# Side-chain changes in a minibinder against a zinc-dependent phospholipase C

The surface that the binder covers runs from a stretch of loops near the target's N-terminus to a helical face where aromatic side chains lie among lysines. The target is a zinc-dependent phospholipase C family protein from Oceanirhabdus, possibly a single domain of it, and the binder is a helical protein of 84 residues.

Target sequence: MKNGVKNMATWVAHIKVAERLLEKLKLDDEMFLAGNTGPDSGVPNEDHSAFTPGKKITHWLDETLDVEYQTKINAENFFDQHIKNRKLEEKEKSFLIGYYTHLLTDIEWSKMHAGIMKRDNEYYEKLKSDKNFIWTVKKDWYGLDYKYIKENENCIFNRVYKNIKEIPDYLDYFPKDAFINQKEAIVDYYTEKNESKFSKEFKYLTEDMMEQFIEGCSANILEILNKKGFIN

Starting binder: SVMEKRDGMLEYADNIMDPDLGKVFQNAADLLDRVEASTDKAEIIALIEQIIQLLEDFLAENKNKAAESALKLMEEFLEAVKNS

Predicted complex (target, then binder):
């Protein structure tokens, strides 16, 4: 069973979960979306040999968590330190809840992928024996993202996310402008004209599997947020 | 150092932005492990040239600052090995 480092959700999967939640939540949509890509905003150092901050810090990894078959992300510690019992302006609140949502989505994604490995022994054995197989799998994952963006002109990525002009430095453990610069990088990645880098047939993650994930993940996160008092 | 670059490439493989980049960096890291294990200058040069080719092939179809930085560093490494 692989740890969660390579089993994190795609950027557009995060945005699709956020889109479903915004149907039920009264948050600032730009800042909630910006928060949902916030944990992926580590800035590479000058020679690109490390990130500031690294994934352990950005994703709140905690090896002491007593969980199995999922990435050890301490999302509740993030919530307790940055959201719980704080009086927050609407934009900052929306960003931080978005950041929290991203952490929860990555936990759910890692469980979904562990489930695939449990149900499909041939897939599991290929992941073990071929170091490059996970990259082939991820080509399907990002190909579904690209297909969704191209086929859904009015999706929240096209309508809202790519048009975000400013993302304040709401978390001081990131360098200045990390969040806005990462947003621009994500937009550039999915608006590239060279379609050959994206899968066009989806064997290792189908459209139906992705939509089932988005539906289930958003429902679970909505329930968590409701219990914490952020839905009415 | 070269081993720091290998570690950096493995980190990029773990923090994918692009599956094609992830495969390139995984393959480059594996080649760097072979460089570290070798004492044969001709073999080391050939391995570094393979890494450079991997990065050049990727960059012919993609714009990526991490791959550009990696390519520059590998070209500098190749020159240093040839001159040692």

All structures and binding outcomes here are computational estimates, and none has been measured. Each variant is made from, and compared with, the best design so far, called the template. At the outset, the binder's first helix lies against target H48 and F51, its second runs along K131, W135 and K139, and its fourth reaches D47 and H48.

## The first helix and the loop that follows it

M17→Q leaves predicted affinity about where it was. In the loop between the binder's first two helices, methionine rests on target W11 and hydrogen-bonds through its backbone to Y189. Glutamine keeps the W11 contact but loses that bond. New salt bridges elsewhere, from binder D14 to target K6 and binder D18 to target K193, may compensate. The starting design remains the template.

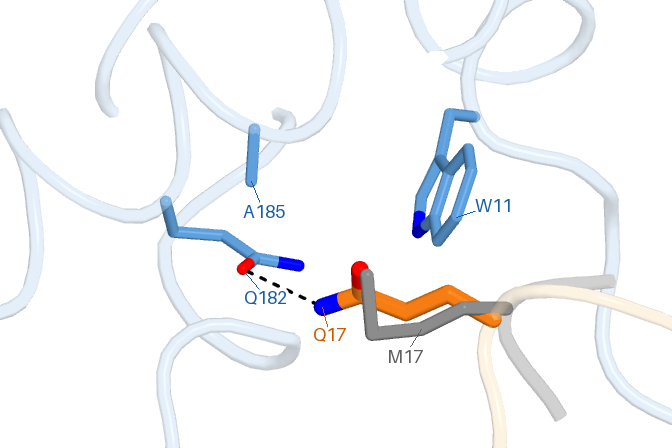
M17→Q near target W11, Q182 and A185, with the old side chain in gray, the new one in orange and target residues in blue. Throughout, dashed lines are the polar contacts of just the one model drawn; the discussion ignores those that don't recur across predictions.

With A13→D/D20→Q, the modelled interaction gets weaker. Aspartate at binder position 13 lies against target W135 as alanine did, placing a charge beside an aromatic ring. In the second helix, glutamine gives up D20's salt bridge to target K139 and only grazes K197. Either change could be costly, and both are discarded.

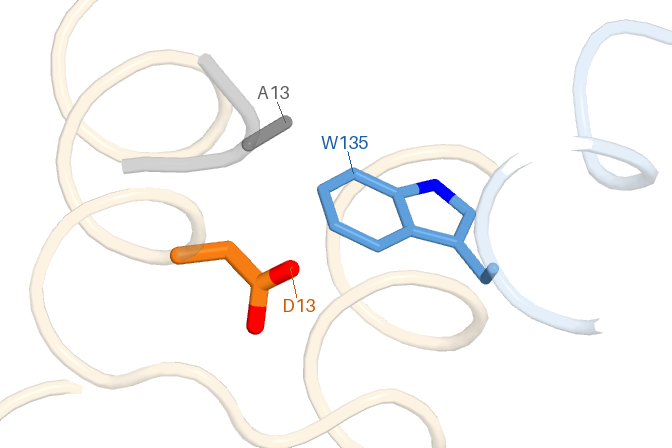
A13→D beside target W135.

N15→Y/E61→G makes no real difference to computed binding. Binder N15 touches target F51 and hydrogen-bonds to K55. The larger tyrosine spreads over D40, G42, F51 and K55 and bonds to the G42 backbone, while glycine in the third helix removes a marginal contact with target N194. The broader footprint brings the pair no net gain, so the template stands.

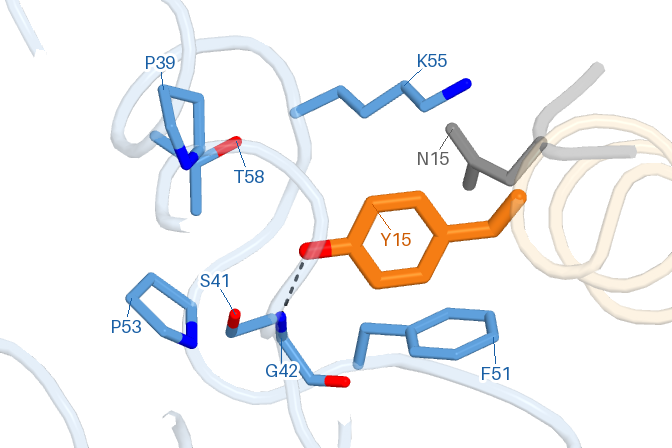
N15→Y among target residues including G42, F51 and K55.

For N15→L, too, the prediction is essentially unchanged. Leucine sits against target D40 and F51 and cannot hydrogen-bond to K55. That bond therefore appears dispensable, or replaceable by nonpolar contact. Leucine is not kept.

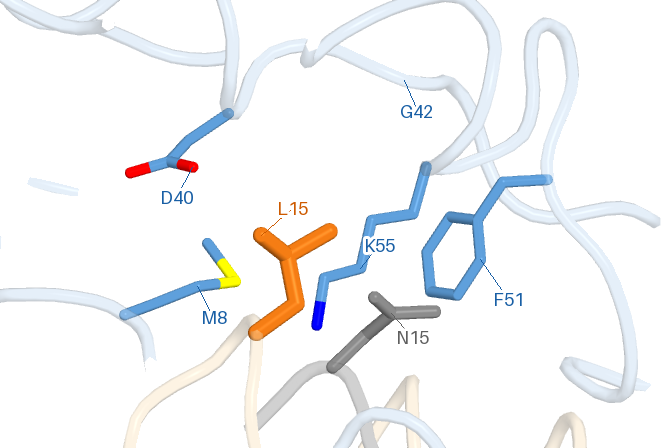
N15→L with target M8, D40, G42, F51 and K55.

N15→H/K65→E comes out ahead in the prediction and becomes the template. Histidine keeps the contact with target F51, without the K55 bond. In the fourth helix, glutamate only brushes target H48, against which lysine had rested. Binder K5 and M9 now meet target S49, and binder Y12 meets P44, but these contacts also appeared with N15→L to no benefit. Histidine may suit the aromatic F51, or removing a positive charge may help near this lysine-rich surface; the pair does not separate these possibilities.

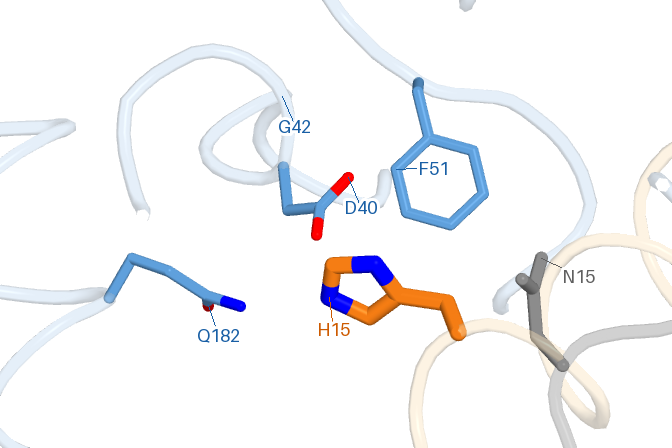
N15→H near target D40, G42, F51 and Q182, with the old binder laid onto the new pose.

Computed binding drops sharply with E11→Q/E65→R. Binder E11 lies against target G4, F51 and K55 and shares a backbone hydrogen bond with G4, whereas glutamine touches only A50. Arginine at 65 remains at the fringe of target H48. The binder shifts, and its K5 and M9 lose their hold on the target's D47–S49 loop. Both mutations make the binder more positive, which may be unfavorable here, and neither is retained.

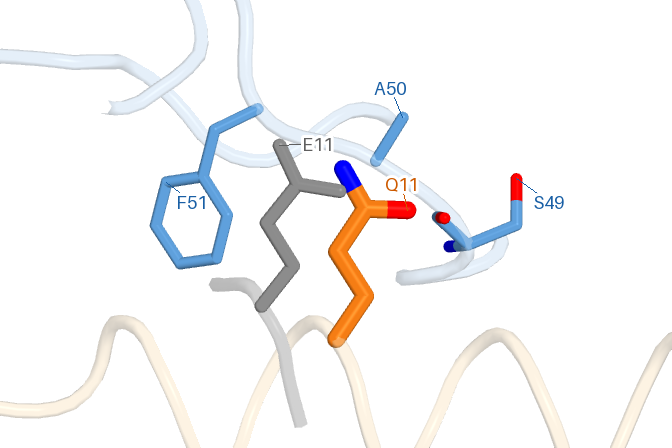
E11→Q beside target S49, A50 and F51, with the old binder laid onto the new pose.

## Around target K131 and W135

Q26→R is much less likely to bind, by the model, and is set aside. In the binder's second helix, Q26 lies against target K131 and N132. Arginine keeps both contacts but brings its positive charge close to K131, so repulsion is a plausible cause. Binder K5 also loses its salt bridge to target D47.

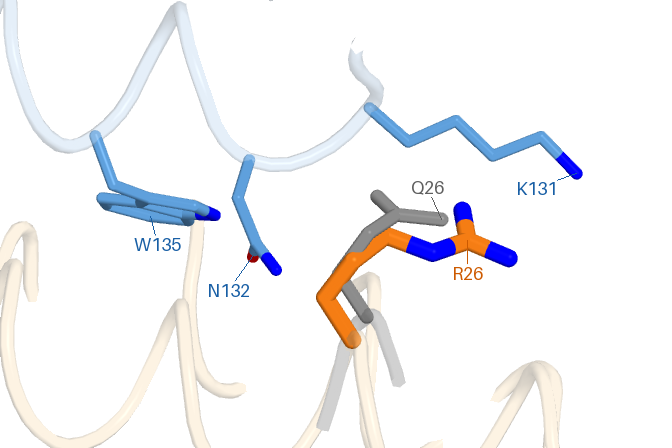
Q26→R facing target K131, N132 and W135.

Predicted affinity is lower for D14→N. In the template, this first-helix aspartate forms a salt bridge with target K138, hydrogen-bonds to Y142 and the K6 backbone, and touches W135. Asparagine touches target V5 and W135 and hydrogen-bonds to K138, but the ion pair and the other bonds are gone. Since the two side chains are nearly the same size, the charge is probably what matters. D14 stays.

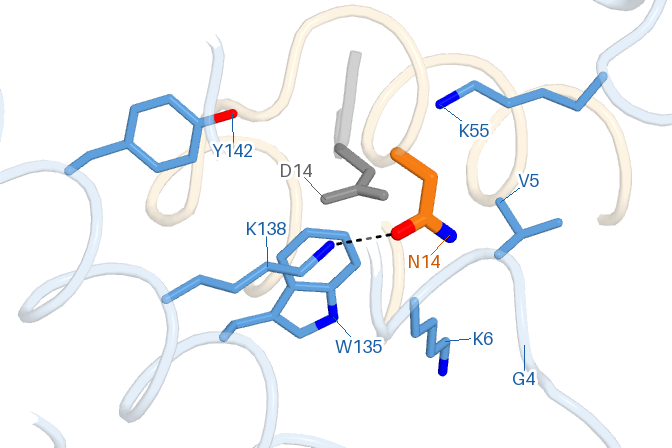
D14→N among target residues including K6, W135, K138 and Y142.

Q26→N falls behind the template in the prediction. The shorter amide hydrogen-bonds to target N132 and the K131 backbone in place of glutamine's packing, and binder K23 loses contact with target T136. At this exposed site, hydrogen bonds that compete with water may be worth less than a longer side chain's reach, and glutamine is kept.

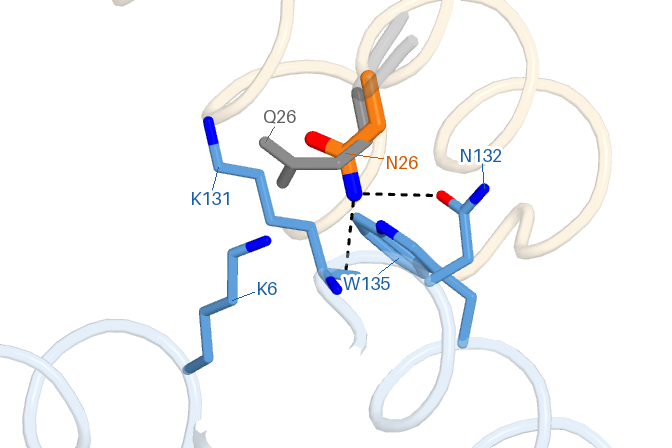
Q26→N with target K6, K131, N132 and W135.

A13→V weakens the modelled interaction and is dropped. Binder A13 hardly reaches target W135, while valine presses against it. The binder changes position, its D14 and H15 gaining bonds to target K55 as its K5 and M9 leave S49. Together with the earlier variant carrying aspartate here, this suggests little room for anything larger than alanine.

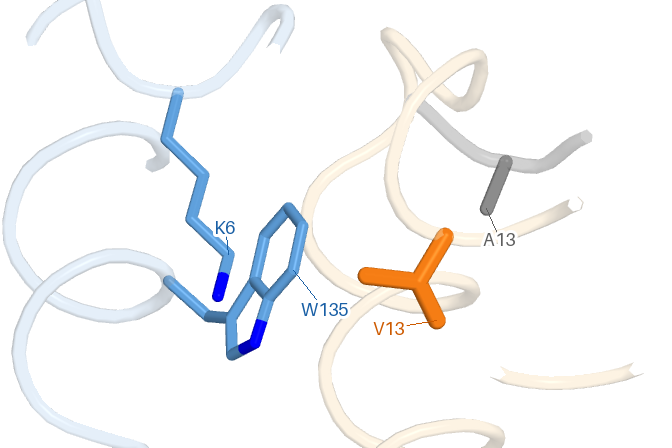
A13→V near target K6 and W135, with the old binder laid onto the new pose.

## The binder's N-terminus and the target's aromatic face

Computed binding goes down with K5→T/N27→D. Near the start of the first helix, binder K5 pairs with target D47 and lies against S49, whereas the short, neutral threonine makes no lasting contact. Aspartate at 27 preserves asparagine's hydrogen bond to target N132. The loss at position 5 is the more visible explanation, though it is not tested alone. The template is unchanged.

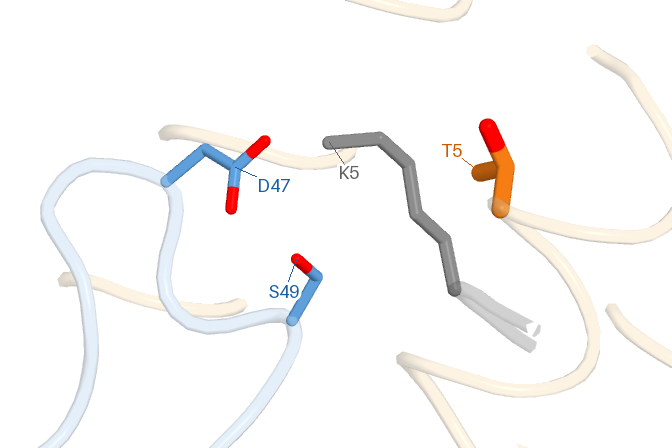
K5→T opposite target D47 and S49.

Q26→W is about level with the template in predicted affinity and does not replace it. Where glutamine touched target K131 and N132, the indole extends over K2, V5, I134 and W135, with a hydrogen bond to the K131 backbone. Meanwhile, binder K5 and M9 disengage from the target's D47–S49 loop. Gains on one side may be offset by losses on the other.

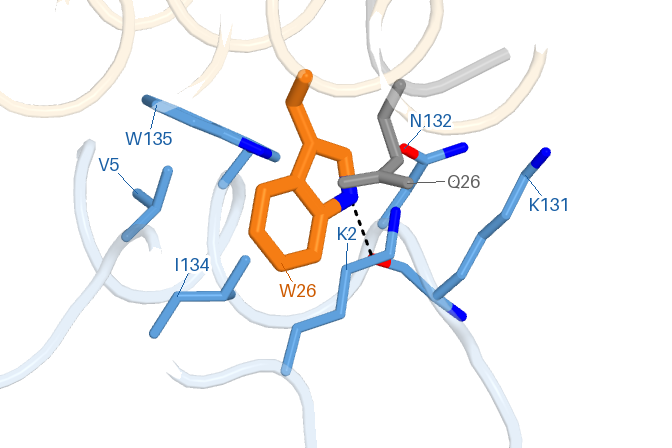
Q26→W among target K2, V5, K131, N132, I134 and W135.

The model rates K5→R/P19→L as less likely to bind. Arginine preserves the contacts with target D47 and S49. At the start of the second helix, binder P19 nestles against target W135, K139, Y142 and F198; leucine keeps the first two and adds K138, but loses Y142 and F198. Binder D20 also loses its salt bridge to target K139. Proline's compact, rigid ring may fit this aromatic patch better, although arginine could share the blame. Neither mutation is carried forward.

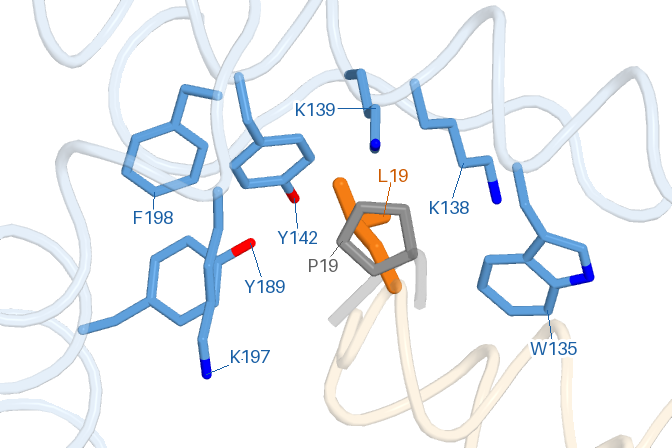
P19→L against target residues including W135, K139, Y142 and F198.

E4→G/M17→Q strengthens the modelled interaction and gives a new template. Glycine removes a binder glutamate that only skimmed target S49. Glutamine retains methionine's contacts with target W11, Y142 and Y189, including the backbone bond to Y189, and adds hydrogen bonds to Y190 and the W11 backbone. Its amide thus seems suited to the polar edges of this aromatic site. However, M17→Q alone was neutral in the starting design, so the gain may depend on G4 or on the binder's earlier mutations.

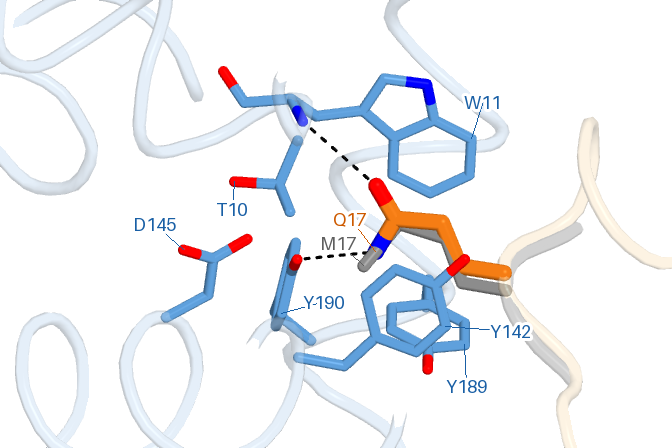
M17→Q beside target residues including W11, Y142, Y189 and Y190.

R6→M raises predicted affinity and is adopted. Neither side chain at this first-helix position makes lasting contact with the target. Elsewhere, binder D20 regains its salt bridge to target K139 and binder S69 bonds to H48, while binder D14 and Q17 lose their bonds to target Y142 and Y190. The contacts offer no clear explanation, but removing a positive charge may help at a distance.

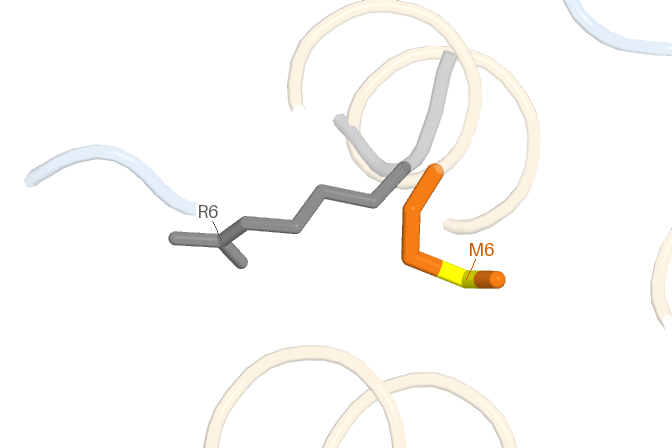
R6→M, with no target residue close enough to be drawn.

## What the target asks of a binder

The best design overall carries E4→G/R6→M/N15→H/M17→Q/K65→E. It comes out far ahead of the starting design in the prediction, and its interface is modelled with confidence.

Final binder: SVMGKMDGMLEYADHIQDPDLGKVFQNAADLLDRVEASTDKAEIIALIEQIIQLLEDFLAENKNEAAESALKLMEEFLEAVKNS

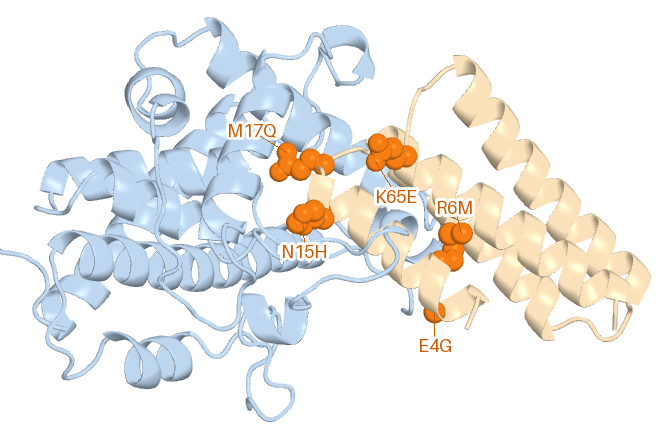
The final complex, with the target in pale blue, the binder in pale orange and the side chains that differ from the start as orange spheres.

The predictions favor a binder that meets the target's lysines with acidic side chains. The best-supported case is binder D14, which pairs with target K55 and K138 in the final model. Binder D20 pairs with target K139, and binder D30 and D33 with target K131, though these are not tested singly. Binder K5 supplies the opposite charge where the target presents D47.

The aromatic face around target W135 and Y142 appears to prefer close-fitting binder residues, alanine at 13 and proline at 19, with glutamine or methionine at 17 reaching target W11 and Y189. Binder E11, Y12 and H15 cover target F51, and position 15 tolerates varied side chains. Binder position 26 does best with a long, uncharged residue, either glutamine or tryptophan.

The predictions argue against neutralizing binder D14, enlarging A13, shortening Q26 and, especially, placing a positive charge beside target K131. Additional contacts alone do not reliably raise computed binding, and a position outside the interface can still affect it.